# Designing a minibinder against a DUF7673 protein

The target is a DUF7673 domain-containing protein from Pseudomonadota.

Target sequence: MQPQRRPLIRALAFDEVGAAIGRLVDVASSDTGQAARVADFLLAWWNGDDNGHFPILHLSNCDAIISEDMLIVMAWLAQEPAIYPDAWGYRDAMVDLVGRWRLR

Starting binder: GELRRLRRAFARLARRVRRLLPRLSPASRSDARSFIRGQEKSIRGAARDAAEGTARRFIRNQAKKFIRAMVHYARVLIERALAQ

Backbone model:
């Protein structure tokens, strides 16, 4: 009998991660109160040296469904070679977020 | 320059990944195909922006980081396919 387990840090489809990133980009581009925290997450991933970091406690200050999408991205990064949102076609979105949140 | 060298390296690795796709499980093959297809467009866009001469320094640096990561990941995909 084969066990039916899928640990969090594996078995993520490329397009599933892309959908999670898309939802995170939508939040970061919105005018909700947590948009800045989501932008911190995405931009720390894209280039933390230039754009700052993401304090881990921000996970407790976002809605659970948003934090779940962050965890999906982190689970992919924990088990695959490091790649960036550009890989899912989100380069222009990242440039826009830099303009919105870093280049006032 | 480095961007042109990186783009050529990725193109060679991507062709090899495509030739090795049949050795992957159906799920892994679908993921690898989606990855390779999406990256060609993304790399072309990043290189275009970097080459236009009006790109800010961070955009050029980001393009190099991205394409280096894609070259590395393509090698990992090849290694996985050869291990099947």
């Amino acid at each position: 009998m084969q066990p039916q387990r899928r640990p969090l840090i594996r078995a993520l489809a490329f397009d599933e991660v892309g959908a999670a990133i898309g939802r995170l980009v939508d939040v970061a581009s919105s005018d909700t109160g947590q948009a800045a925290r989501v932008a911190d997450f995405l931009l720390a991933w894209w280039n933390g040296d230039d754009n700052g970091h993401f304090p881990i406690l921000h996970l407790s200050n976002c809605d659970a469904i948003i934090s779940e999408d962050m965890l999906i991205v982190m689970a992919w990064l924990a088990q695959e070679p490091a790649i960036y949102p550009d890989a899912w076609g989100y380069r222009d979105a990242m440039v826009d977020l830099v303009g919105r949140w870093r280049l006032r | 320059g480095e961007l042109r060298r990186l783009r050529r390296a990725f193109a060679r690795l991507a062709r090899r990944v495509r030739r090795l796709l049949p050795r992957l499980s159906p799920a892994s093959r679908s993921d690898a195909r989606s990855f390779i297809r999406g990256q060609e467009k993304s790399i072309r866009g990043a290189a275009r922006d970097a080459a236009e001469g009006t790109a800010r320094r961070f955009i050029r640096n980001q393009a190099k980081k991205f394409i280096r990561a894609m070259v590395h990941y393509a090698r990992v995909l090849i290694e996985r396919a050869l291990a099947q």

All structures and binding outcomes here are computational predictions, not laboratory measurements.

## Mutant 1

Problem: With the starting binder as the template, what does Q39N/M70P, in its helices 2 and 3, do?

Solution: Computed binding goes down. Binder Q39 hydrogen-bonds to the backbone of target A87, and binder M70 rests against target I83 and A87. The mutant cannot be placed reliably. Proline may disrupt helix 3, though the shorter asparagine could also contribute.

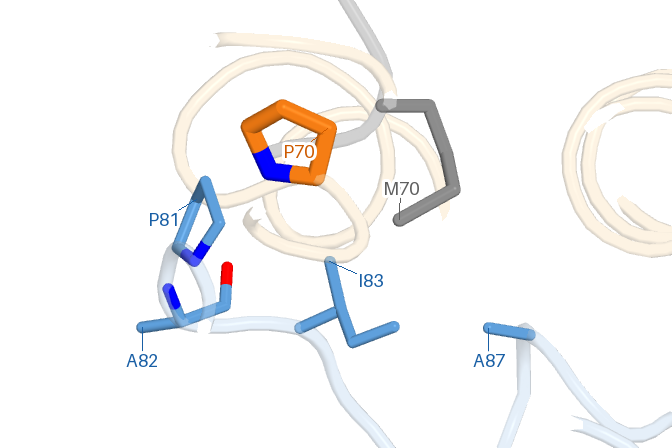
M70P overlaid on the template's pose, with the old side chain gray, the new one orange, and target P81, A82, I83 and A87 blue. Only one of the repeated predictions is pictured each time, with dashes for its possible hydrogen bonds; the text goes by what most predictions agree on, which may be fewer bonds.

## Mutant 2

Problem: How does Q62E/Y73R, which adds two charges to helix 3, fare?

Solution: It is computed to be strongly unfavorable. In the template, Q62 hydrogen-bonds to target W46 and N47, while Y73 covers target W76, P81 and I83. No dependable pose emerges, but losing an amide donor and an aromatic ring plausibly weakens both sites.

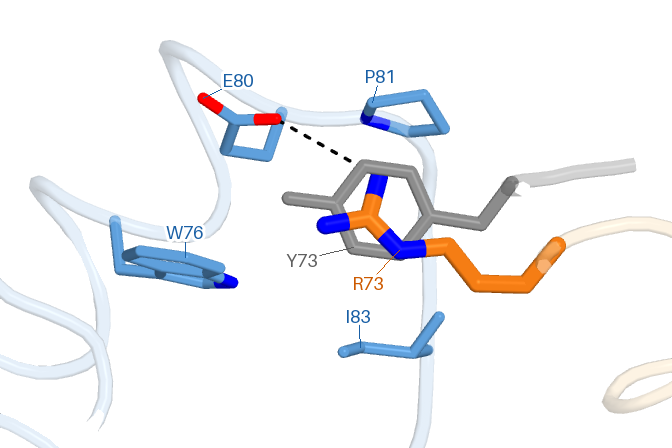
Y73R beside target W76, E80, P81 and I83.

## Mutant 3

Problem: What happens when Q62Y/K65Y puts two tyrosines on helix 3?

Solution: Computed binding drops. The substitutions remove the hydrogen-bonding amide of binder Q62 and the lysine lying against target Y84. The rings may fit poorly here, although the mutant's placement is too uncertain to tell.

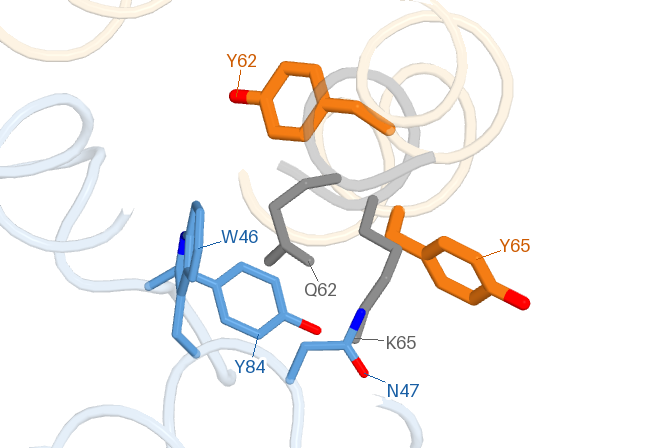
Q62Y/K65Y overlaid on the template's pose, near target W46, N47 and Y84.

## Mutant 4

Problem: What is the effect of A69K, in helix 3?

Solution: The substitution is computed to be unfavorable. The alanine's methyl group sits against target I83 and Y84. There is no trustworthy pose for the lysine, but a long, charged side chain probably suits this hydrophobic spot poorly.

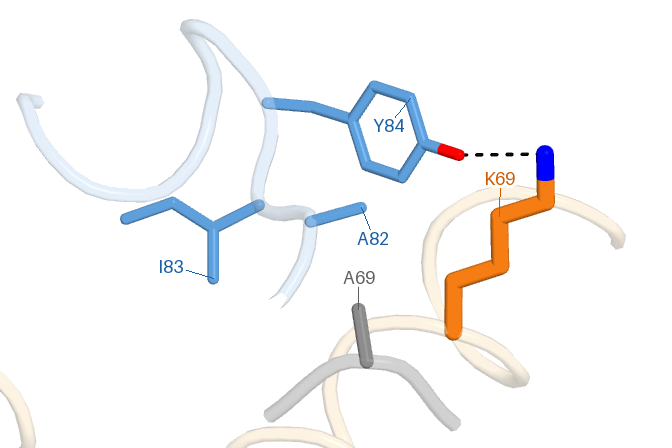
A69K next to target A82, I83 and Y84.

## Mutant 5

Problem: How does Q39H/Y73E, spanning helices 2 and 3, compare with the template?

Solution: Computed binding falls sharply, and the new contacts cannot be assigned. The binder gives up the glutamine that bonds to target A87 and the tyrosine that covers target W76 and bonds to target E80. Glutamate may repel E80, but its effect is not separated from the histidine's.

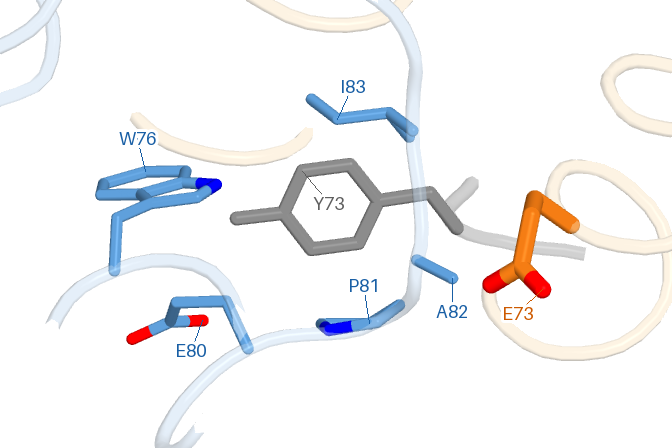
Y73E among target W76, E80, P81 and I83.

## Mutant 6

Problem: What follows when F66S trades a ring for a small polar side chain in helix 3?

Solution: Computed binding goes up greatly, and this mutant becomes the template. Phenylalanine lies against target D86 and A87, whereas serine hydrogen-bonds to D86. Binder S34 gains a hydrogen bond to target D15, and binder G38 and Q39 form backbone-to-backbone bonds with target G89 and A87, the latter replacing Q39's earlier bond. A hydroxyl likely suits the carboxylate better, and removing the ring may let helix 2 settle closer.

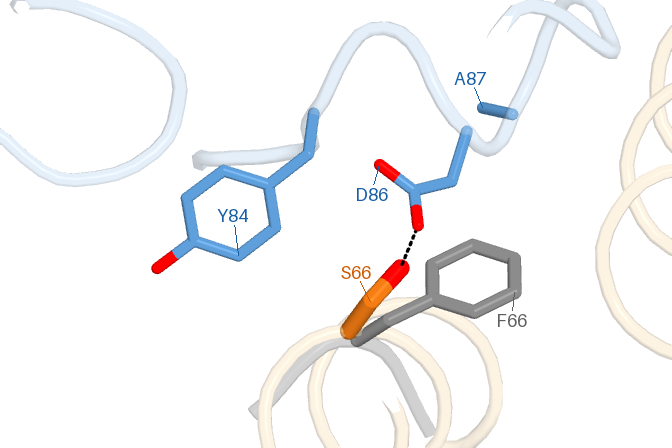
F66S with target Y84, D86 and A87.

## Mutant 7

Problem: With S66 in place, what does K65M in helix 3 do?

Solution: Computed binding is essentially unchanged. Lysine leans on target Y84, while methionine only grazes target N47 and Y84, suggesting that neither this packing nor the charge contributes much.

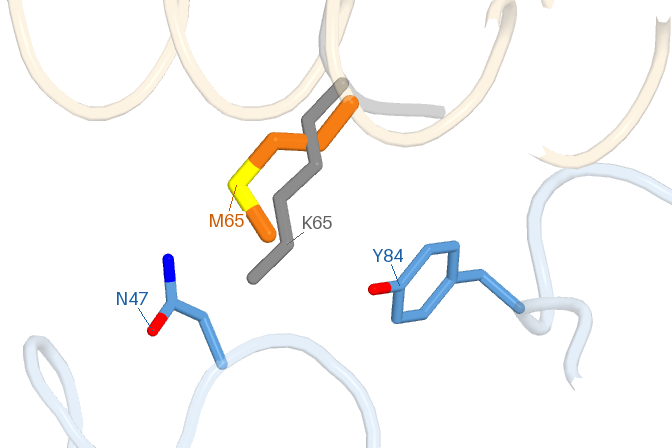
K65M near target N47 and Y84.

## Mutant 8

Problem: What comes of K65R/M70I, both in helix 3?

Solution: The pair is computed to be unfavorable. Binder position 65 leaves target Y84 to hydrogen-bond with target N47, and binder position 70 shifts from target I83 to D86 while keeping A87. A branched hydrophobic group beside a carboxylate may be costly, but the contacts give no clear explanation.

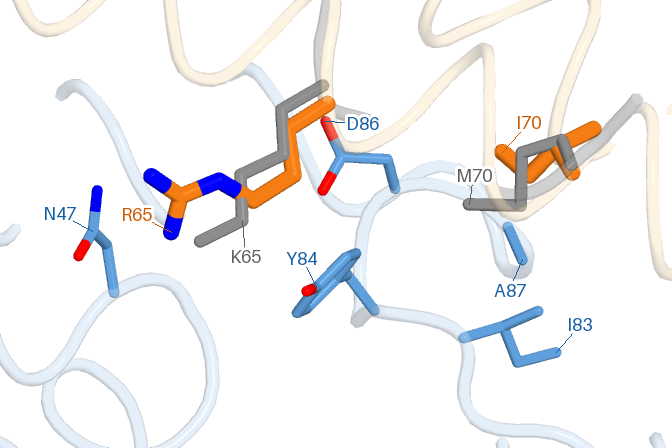
K65R/M70I with target N47, I83, Y84, D86 and A87.

## Mutant 9

Problem: How does the binder respond to A46V in helix 2?

Solution: Computed binding holds steady, so the template keeps alanine. Valine turns a glancing contact with target R91 into closer packing, which apparently adds little.

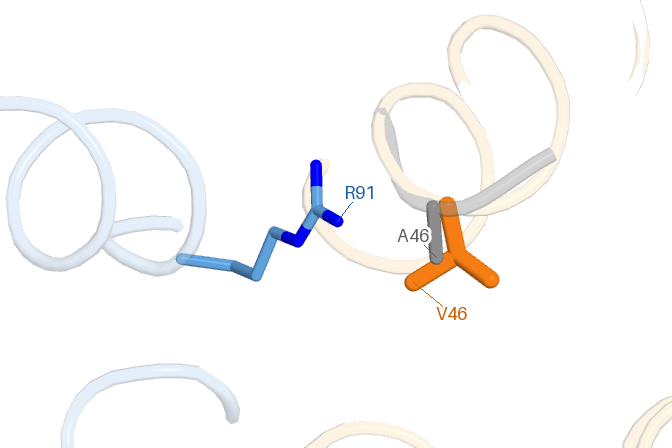
A46V beside target R91.

## Mutant 10

Problem: What does the conservative helix 3 pair I59L/V76I do?

Solution: It is computed to be neutral and is not kept. Binder position 59 still meets target V95 and now reaches target W46, while binder position 76 stays on target P81. Both sites seem to accept similar aliphatic shapes.

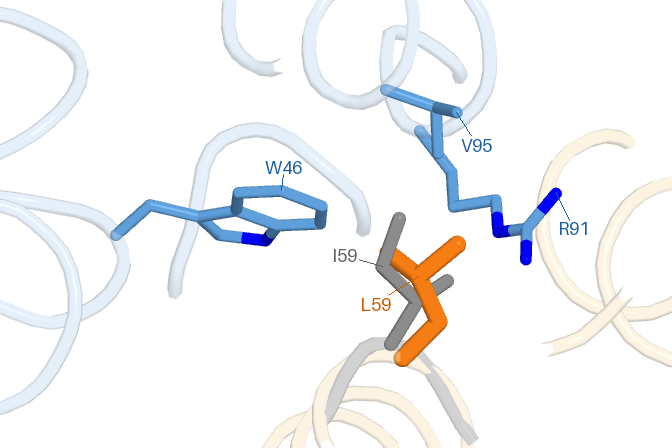
I59L among target W46, R91 and V95.

## Mutant 11

Problem: What happens when G45K adds a side chain to helix 2?

Solution: Computed binding goes down steeply. Glycine's backbone hydrogen bond to target R91 gives way to a salt bridge with target D92. Meanwhile, binder G38 and Q39 lose their backbone bonds to target G89 and A87, a loss that may outweigh the new charge pair.

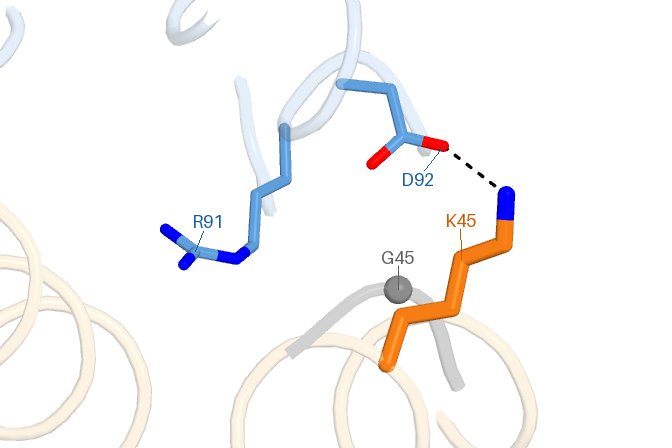
G45K near target R91 and D92.

## Mutant 12

Problem: How does D49W, further along helix 2, fare?

Solution: It is computed to be highly unfavorable. Aspartate forms a salt bridge with target R91, whereas tryptophan finds no lasting partner. Binder G38, Q39 and S42 also lose hydrogen bonds to the target's backbone, so the bridge may help hold the helix in position.

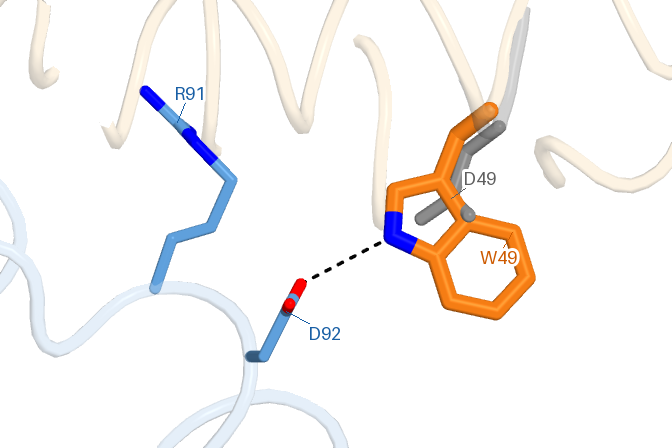
D49W with target R91 and D92.

## Mutant 13

Problem: What is the result of enlarging two helix 2 residues with G38V/D49Y?

Solution: Computed binding drops a long way. Valine touches target W88 but lacks glycine's backbone bond to target G89. Tyrosine lies on target R91 and V95 without the salt bridge. Added packing seems a poor exchange for these polar contacts, though either substitution could dominate.

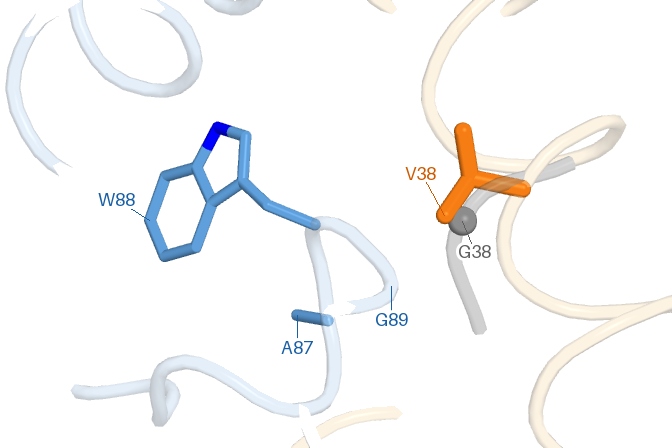
G38V beside target A87, W88 and G89.

## Mutant 14

Problem: What if S34V/S42D replaces two serines in helix 2?

Solution: A large fall in computed binding follows. Valine keeps contact with target F14 but cannot hydrogen-bond to target D15. Aspartate loses serine's bonds to the backbone of target D86 and R91, and the backbone pairing of binder G38 and Q39 also disappears. One or both hydroxyls probably help seat the helix.

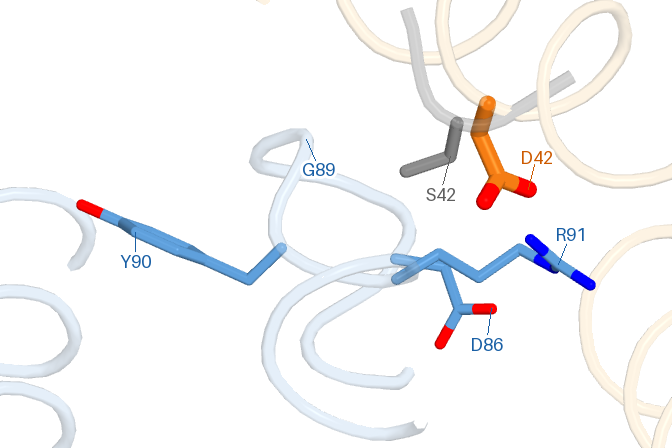
S42D among target D86, G89, Y90 and R91.

## Mutant 15

Problem: What does D31V, early in helix 2, do?

Solution: Computed binding goes down. Both side chains touch target F14, but only aspartate hydrogen-bonds to its backbone. Valine has no side-chain acceptor, which likely explains the loss.

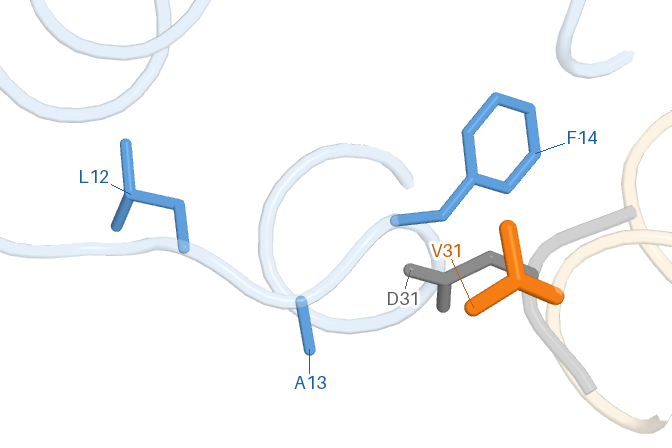
D31V near target L12, A13 and F14.

## Mutant 16

Problem: How does G45P in helix 2 compare with the template?

Solution: Proline is computed to be strongly unfavorable. It merely brushes target R91, where glycine makes a backbone hydrogen bond. Binder S42 also loses hold of that arginine, and binder Q39 loses its backbone pairing with target A87, consistent with a distorted helix.

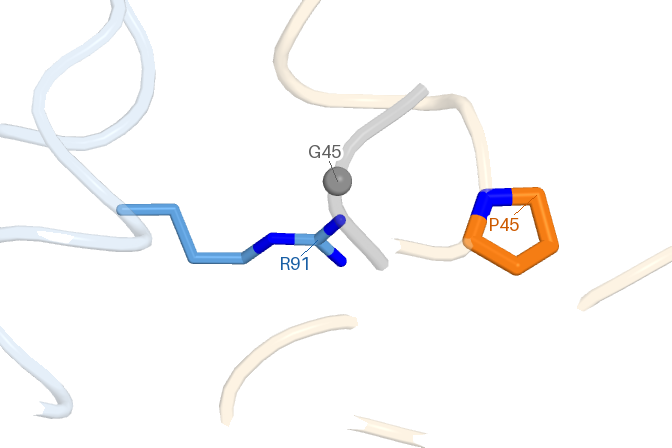
G45P beside target R91, with the template overlaid on the mutant's pose.

## Mutant 17

Problem: What is the effect of Y73F/R80H, late in helix 3?

Solution: Computed binding stays level, and the template is retained. Phenylalanine preserves the packing against target W76, P81 and I83, suggesting that the ring matters more than the hydroxyl. Histidine gives up a salt bridge to target E80, perhaps offset by less repulsion from target R5.

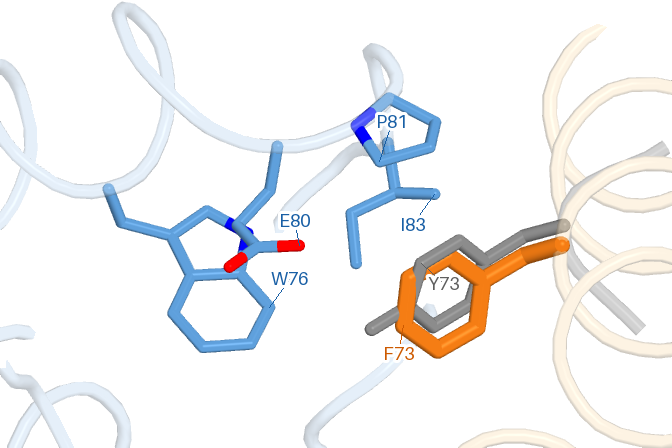
Y73F with target W76, E80, P81 and I83.

## Mutant 18

Problem: What comes of Q39S/A63D, in helices 2 and 3?

Solution: The pair is computed to be favorable and joins the template. Serine keeps the backbone bond to target A87. Binder A63 has no stable partner, but aspartate forms a salt bridge with target R91, despite lying near target D86. Binder K65 and Y73 also gain hydrogen bonds to target W46 and E80. The bridge is a plausible cause, although neither substitution is tested alone.

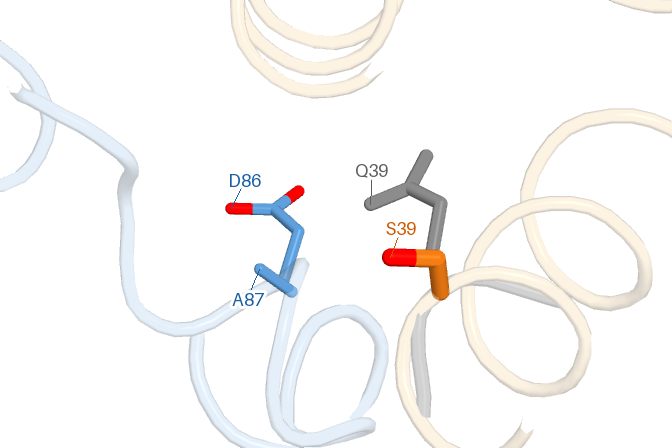
Q39S next to target D86 and A87.

## Mutant 19

Problem: On this template, how does G45R/M70N, in helices 2 and 3, fare?

Solution: Computed binding barely moves, and the pair is not kept. Glycine here only skims target R91 and D92, while arginine forms a salt bridge with D92. Asparagine loses most of methionine's packing against target D86 and A87. The effects may cancel, or this template may accommodate a long side chain at position 45 better than the previous one.

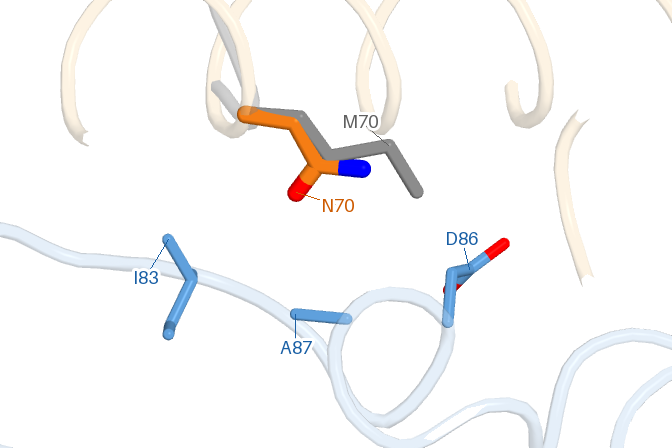
M70N near target I83, D86 and A87.

## What the predictions favor

The best design by computed binding is mutant 18, which carries Q39S/A63D/F66S and ranks far above the starting binder.

Final sequence: GELRRLRRAFARLARRVRRLLPRLSPASRSDARSFIRGSEKSIRGAARDAAEGTARRFIRNQDKKSIRAMVHYARVLIERALAQ

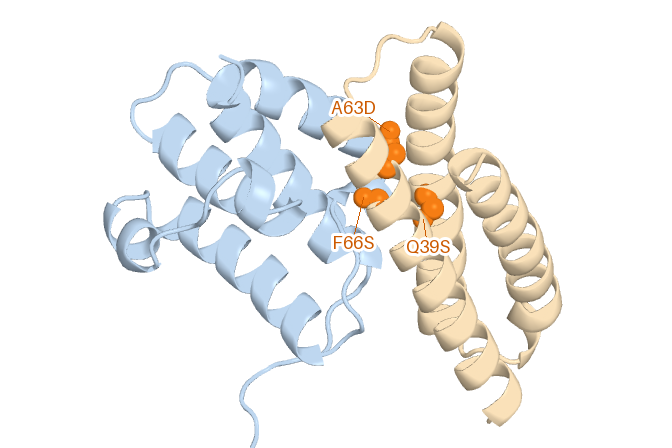
The final complex, with the target pale blue, the binder pale orange and the side chains that differ from the start as orange spheres.

The predictions favor a binder whose helix 2 lies close against the target's backbone from D86 to R91. Small binder residues line this contact: G38, S39, S42 and, from helix 3, S66, where replacing phenylalanine gives the largest computed gain. Acidic side chains at binder positions 49 and 63 pair with target R91, while binder D31 and S34 supply hydrogen bonds to target F14 and D15.

Along helix 3, the modelled preferences are an aliphatic residue at 59 and 76, glutamine at 62 for target W46 and N47, alanine at 69, and an aromatic ring at 73 for target W76, P81 and I83. Apart from position 69, these rest on paired substitutions. Binder positions 46, 65 and 80 appear to allow some variation.

The predictions disfavor proline in the interface helices, charge at binder positions 69 and 73, and hydrophobic replacements for the polar contacts of helix 2. An added salt bridge or packing contact is expected to help only if the backbone hydrogen bonds to target A87 and G89 survive.